# Substitutions in a minibinder against ADP-ribosylation factor 1

A tryptophan on a strand of ADP-ribosylation factor 1, a small GTPase from Pleocyemata, presented its broad ring to a 75-residue helical minibinder. All structures and changes in binding described here were computed, with none measured in a laboratory.

Target sequence: MGAILSSILSLFKGPDPYRIVMVGLDGVGKTTILYSLKLGKVVQTIPTIGFNVETVEYKNISFTVWDLPSQCKMRPLWRHYFPGTTAAIFVVDSTDKERLPESREALQYVLDEPELDNCPLLIMANKQDLPEAVSPSSITEALQLERLKRPWFIQGTSALESTGICEALDWLAKAVTE

Starting binder: MSLFEEAPEIKKDMEETLEDKDDVRMMKFLAVGYRFQGKSKEAFDEFIERSRKAKSFDEQDKVVDDVLEKYFKNQ

Here is the predicted structure of the unmutated complex.
């Protein structure tokens, strides 16, 4: 199952948690992904009003994940959450091919932000447990990820089955330390 | 600019983008809370603890205002 890159994780020396923003369209499963992270090894819960913030301890790394409001009217305001962000997670519903163009437009708010130019970008192609899910390679094409000049990775996930989460965290941990 | 001085500008930007006053209050609450992290562990811990108990936008606004005044007013 998930590989844990324990040797890389033990090299972290930061005193504060890495700050992660998690974005995407409404309905893609961001809250369920956050709870999958929490169930894995969350030792400290940070409650929220209106949306979720969780501090997840994964081996020797602490991540604080800010799950941002994702309704269309809120997306222009994501920039207020970019100062201090170490990496971004962008979640896609793999079964909703019709909304992939909207996801690409939403992703542009992250790509347009100069403070995030070198910020690692993790794409979670969620709901891969469902038969109508399109492949991560198809999502890569739809989001035009191969044109990006920042570190990026796409991982097929299922928040309901907790699959792909460890692989995604392994990449994220490596990306924020290099 | 100190976070105490920055918070009103954040609210103004959100008011220019959002029509719903409660959406403005929610987004401002979260954006200012986000900035407490990394600036002061004590401020962030108080923000989180009191936010768990807040049951209205008025209470959320009070949490933010109190933390800003207590930890950031004289910066």
């Amino acid at each position: 199952m998930g590989a844990i890159l324990s040797s890389i994780l033990s090299l972290f020396k930061g005193p504060d948690p890495y700050r992660i923003v998690m974005v995407g369209l409404d309905g893609v499963g961001k809250t369920t992904i956050l709870y999958s992270l929490k169930l894995g090894k969350v030792v400290q819960t940070i409650p929220t009003i209106g949306f979720n913030v969780e501090t997840v301890e994964y081996k020797n790394i602490s991540f604080t994940v800010w799950d941002l409001p994702s309704q269309c009217k809120m997306r222009p305001l994501w920039r207020h959450y970019f100062p201090g962000t170490t990496a971004a997670i962008f979640v896609v519903d793999s079964t909703d091919k019709e909304r992939l163009p909207e996801s690409r437009e939403a992703l542009q708010y992250v790509l347009d932000e100069p403070e995030l130019d070198n910020c690692p970008l993790l794409i979670m192609a969620n709901k891969q447990d469902l038969p109508e899910a399109v492949s991560p390679s198809s999502i890569t094409e739809a989001l035009q990820l191969e044109r990006l000049k920042r570190p990026w990775f796409i991982q097929g996930t299922s928040a309901l089955e907790s699959t792909g989460i460890c692989e995604a965290l392994d990449w994220l941990a490596k990306a924020v330390t290099e | 600019m100190s976070l105490f001085e920055e918070a009103p500008e954040i609210k103004k930007d959100m008011e220019e983008t959002l029509e719903d006053k409660d959406d403005v209050r929610m987004m401002k609450f979260l954006a200012v809370g986000y900035r407490f992290q990394g600036k002061s562990k004590e401020a962030f811990d108080e923000f989180i603890e009191r936010s768990r108990k807040a049951k209205s936008f008025d209470e959320q606004d009070k949490v933010v205002d109190d933390v800003l005044e207590k930890y950031f007013k004289n910066q």

Each step altered the working design, the best binder so far, and was judged against it.

## Step 1: L to Q at position 30

Binder L30, in helix 2, lay against target F51 and Y81. Glutamine gave a better predicted binder and was carried forward. Q30 kept both contacts, reached target W66, and hydrogen-bonded to target Y81 and the D67 backbone. Its amide probably satisfied polar groups that leucine could not.

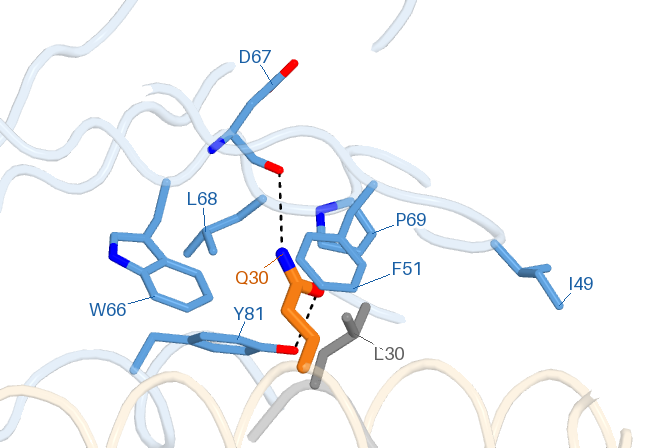
L to Q at position 30, with the old side chain gray, the new one orange, and target residues including F51, W66, D67 and Y81 blue. In every panel, a dashed line is a polar contact in that particular model; the text counts only contacts that most of the models share.

## Step 2: L to F at position 18, Y to N at 34, F to D at 57

The binder's loop residue L18 touched target K73 and L77, Y34 in helix 2 met target R19, W66 and Y81, and F57 in helix 4 touched target I49. The variant was predicted to bind far worse and was discarded. It had no reliable placement, though losing two aromatic rings may have cost packing.

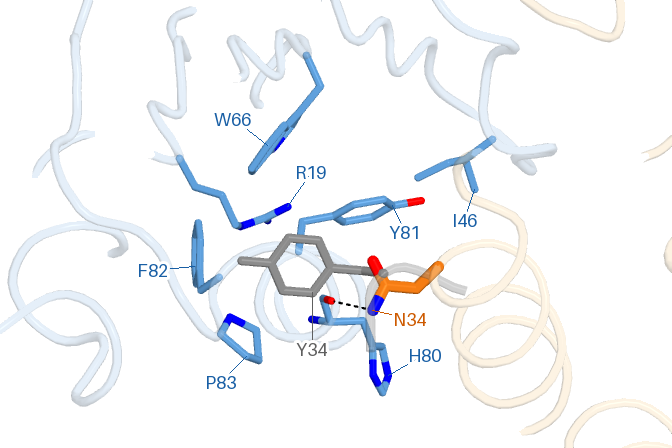
Y to N at position 34, near target R19, W66 and Y81.

## Step 3: F to I at position 4, P to A at 8, F to W at 47

Binder F4 and P8, in helix 1, made no lasting target contact, while F47 in helix 3 grazed target I46. Predicted to bind better, this variant became the working design. W47 lay against target F51 and W66, whereas I4 and A8 still lacked steady contacts. The larger ring plausibly filled space, but its contribution was not isolated.

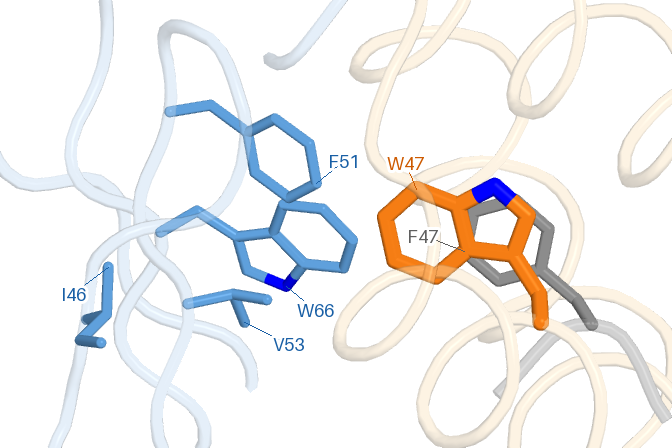
F to W at position 47, near target I46, F51, V53 and W66.

## Step 4: R to K at position 52, Q to L at 60

Binder R52, in helix 3, formed a salt bridge with target E54, and Q60 in helix 4 brushed target I49 and F51. The pair made a better predicted binder and was kept. K52 lost the bridge, L60 rested on target T48, and binder F29 gained contact with target I46 and I49. Nonpolar packing along this loop may have helped, though either substitution could have been responsible.

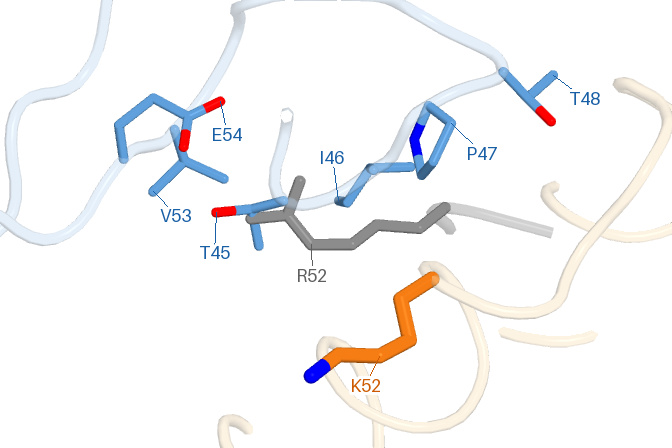
R to K at position 52, near target T45, P47 and E54.

## Step 5: L to Q at position 18, Q to M at 37, L to V at 60

Binder L18 touched target K73 and L77, L60 touched target T48, and Q37 in helix 2 hydrogen-bonded to target T64 and W66. A far poorer predicted binder resulted, and it was dropped. With no dependable model of the complex, lost leucine packing and lost amide bonds remained only possible causes.

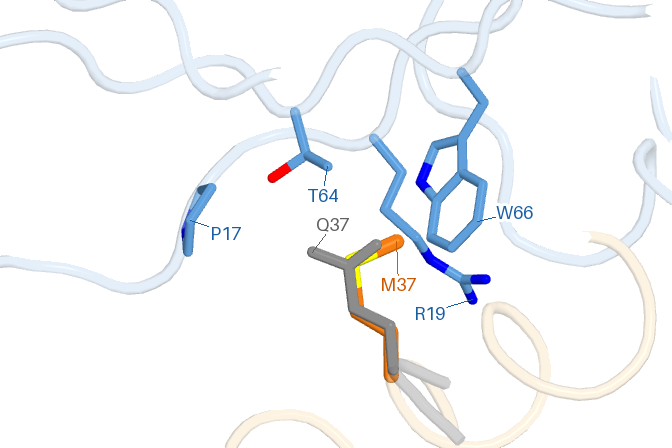
Q to M at position 37, overlaid on the earlier pose near target R19, T64 and W66.

## Step 6: Q to L at position 30, Y to H at 34, K to R at 52

By now, binder Q30 hydrogen-bonded to target N52 as well as D67 and Y81. Binder Y34 bonded to target R19, Y81, P83 and T85, while K52 skimmed target T45 and P47. This combination was predicted to bind worse and was set aside. L30 made only packing contacts, and H34 lost the bonds to P83 and T85. These losses apparently outweighed the new bonds from R52 to target Q44, V53 and E54.

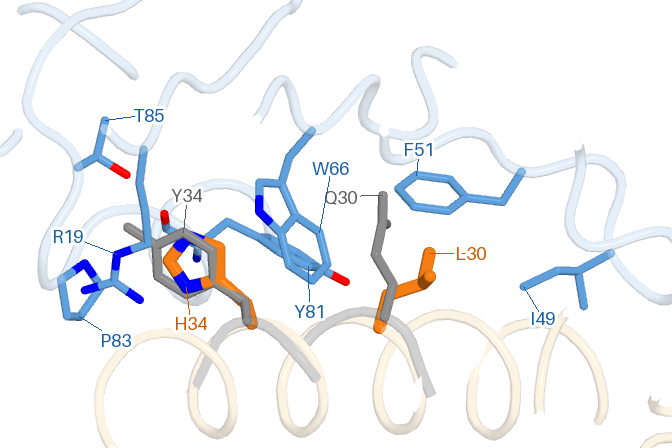
Y to H at position 34 and Q to L at 30, near target R19, F51, W66 and Y81.

## Step 7: D to F at position 13, W to D at 47, S to V at 51

Binder D13, in helix 1, formed a salt bridge with target R79 and a hydrogen bond with H80. In helix 3, W47 touched target I46, V53 and W66, and S51 also met I46. The variant was a far poorer predicted binder and was rejected. Its position was uncertain, but removing a charge pair and putting a carboxylate against nonpolar residues were both plausible penalties.

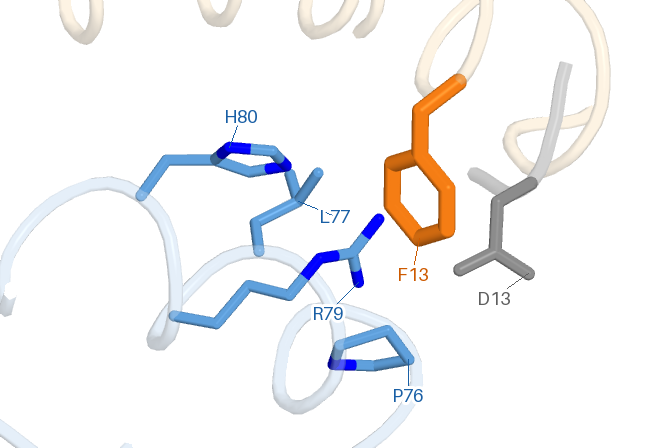
D to F at position 13, near target R79 and H80.

## Step 8: L to I at position 18, K to I at 41

Binder L18 rested on target K73 and L77, and K41 in helix 3 just reached target D16. With both isoleucines, the design was predicted to bind far worse, and neither was kept. No trustworthy complex emerged, so contacts could not explain the size of the loss.

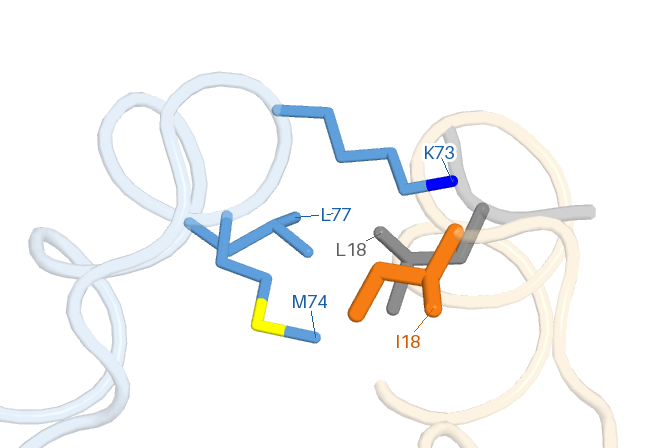
L to I at position 18, overlaid on the earlier pose near target K73, M74 and L77.

## Step 9: A to E at position 54

Binder A54, in a loop, made a backbone hydrogen bond to target T48. Glutamate yielded a poorer predicted binder, so alanine stayed. The new residue had no steady target contact, suggesting that its longer, charged side chain disturbed the loop's close approach.

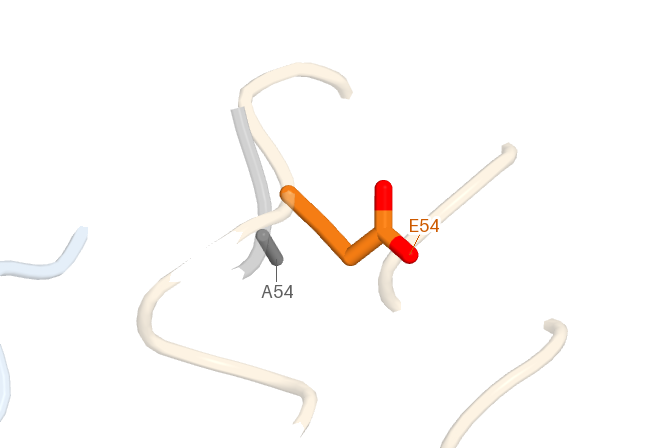
A to E at position 54, with no target residue near enough to be drawn.

## Step 10: D to L at position 13, L to F at 18, K to E at 52

Binder D13 engaged target R79 and H80, L18 met target K73 and L77, and K52 grazed target T45 and P47. Predicted to bind far worse, the variant was abandoned. It could not be placed reliably, although the lost salt bridge or a poorly fitting ring at position 18 may have contributed.

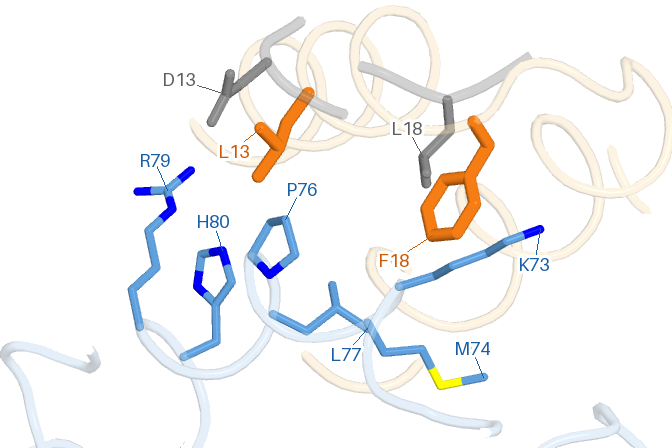
D to L at position 13 and L to F at 18, near target K73, L77, R79 and H80.

## Step 11: E to K at position 16, Y to F at 34, Q to M at 37

Binder E16, in helix 1, had no steady target partner. Y34 hydrogen-bonded to target R19 and the loop around P83, and Q37 to target T64 and W66. The result was a far poorer predicted binder and was not kept. K16 still lacked a partner. F34 and M37 both packed against target R19 and W66, but their side chains made no hydrogen bonds, and binder Q30 lost its bonds to the target backbone. Packing alone seemed insufficient here, although the substitutions were not separated.

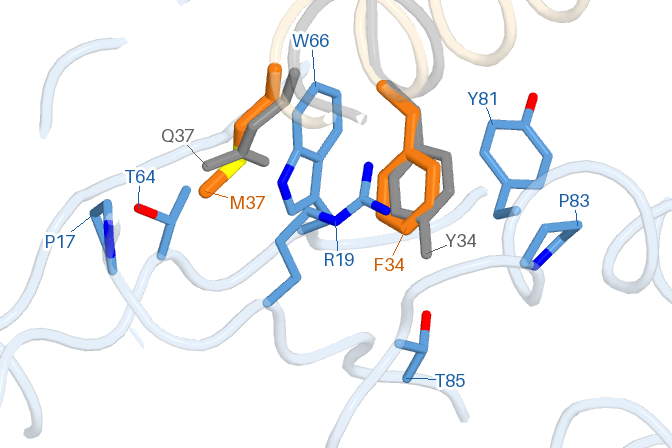
Y to F at position 34 and Q to M at 37, near target R19, T64, W66 and T85.

## Step 12: D to S at position 13, T to E at 17, Y to L at 34

Binder D13 paired with target R79, T17 in helix 1 touched target L77, and Y34 spanned target R19, W66 and the P83 loop. This set was predicted to bind far worse, leaving the working design unchanged. No credible arrangement was found, perhaps because two groups of polar contacts were disrupted at once.

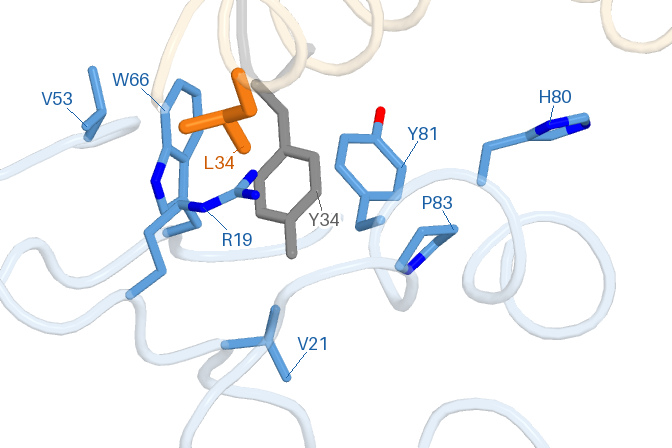
Y to L at position 34, overlaid on the earlier pose near target R19, W66 and Y81.

## Step 13: G to N at position 33

Binder G33, in helix 2, lightly touched target W66. Asparagine alone made a far poorer predicted binder, and glycine was retained. The complex could not be modelled with confidence, but there was probably too little room for this side chain beside the target's ring.

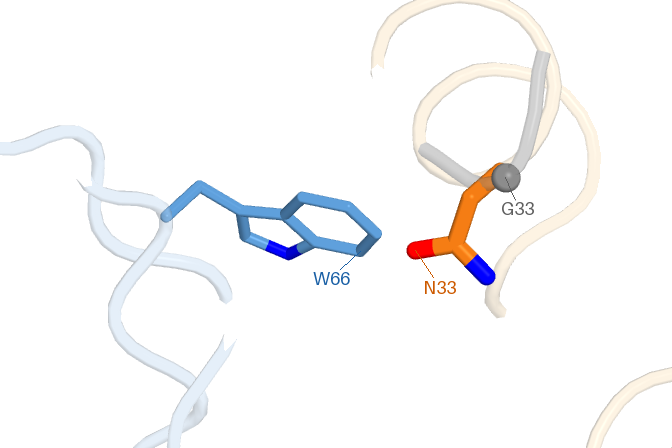
G to N at position 33, overlaid on the earlier pose beside target W66.

## Step 14: Q to E at position 37

Binder Q37 lay against target R19 and hydrogen-bonded to T64 and W66. The glutamate variant was predicted to bind worse and was dropped. E37 kept those contacts and even added a salt bridge with R19, so its own contacts did not explain the result. The cost of burying a charge, or binder Q30's loosened contact with target N52, may have mattered.

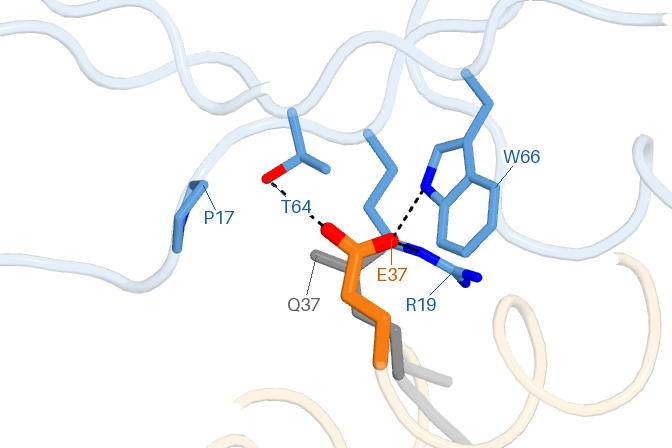
Q to E at position 37, near target R19, T64 and W66.

## Step 15: D to S at position 13, G to K at 38, F to Y at 44

Binder D13 bonded to target R79 and H80, G38 in helix 2 brushed target R19, and F44 in helix 3 met target W66. Together the substitutions gave a far poorer predicted binder, and none was adopted. Without a reliable pose, the missing salt bridge and repulsion between K38 and target R19 were only conjectures.

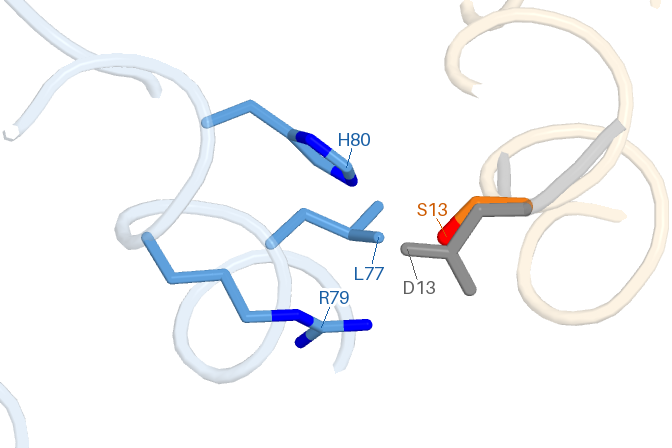
D to S at position 13, overlaid on the earlier pose near target L77, R79 and H80.

## The resulting design and what the target favored

The best design was that of step 4, a far better predicted binder than the start, with a confidently modelled interface. It carried I4, A8, Q30, W47, K52 and L60.

Final binder: MSLIEEAAEIKKDMEETLEDKDDVRMMKFQAVGYRFQGKSKEAFDEWIERSKKAKSFDELDKVVDDVLEKYFKNQ

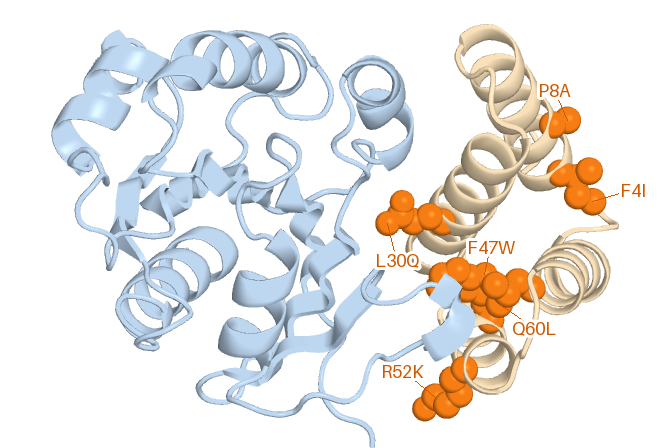
The whole final complex, with the target pale blue, the binder pale orange, and side chains that differ from the start as orange spheres.

The predictions favored a binder that combined packing with hydrogen bonds around target W66 and Y81. In binder helix 2, single substitutions supported a neutral amide at positions 30 and 37 and glycine at 33. Grouped substitutions gave less direct support for tyrosine at 34, tryptophan at 47, aspartate at 13 facing target R79 and H80, leucine at 18 against target K73 and L77, and lysine at 52 together with leucine at 60.

They disfavored added bulk at binder position 33, glutamate at 37 or 54, and combinations that stripped away the hydrogen-bonding groups of D13, Y34 or Q37. An extra salt bridge was no guarantee of a better predicted binder.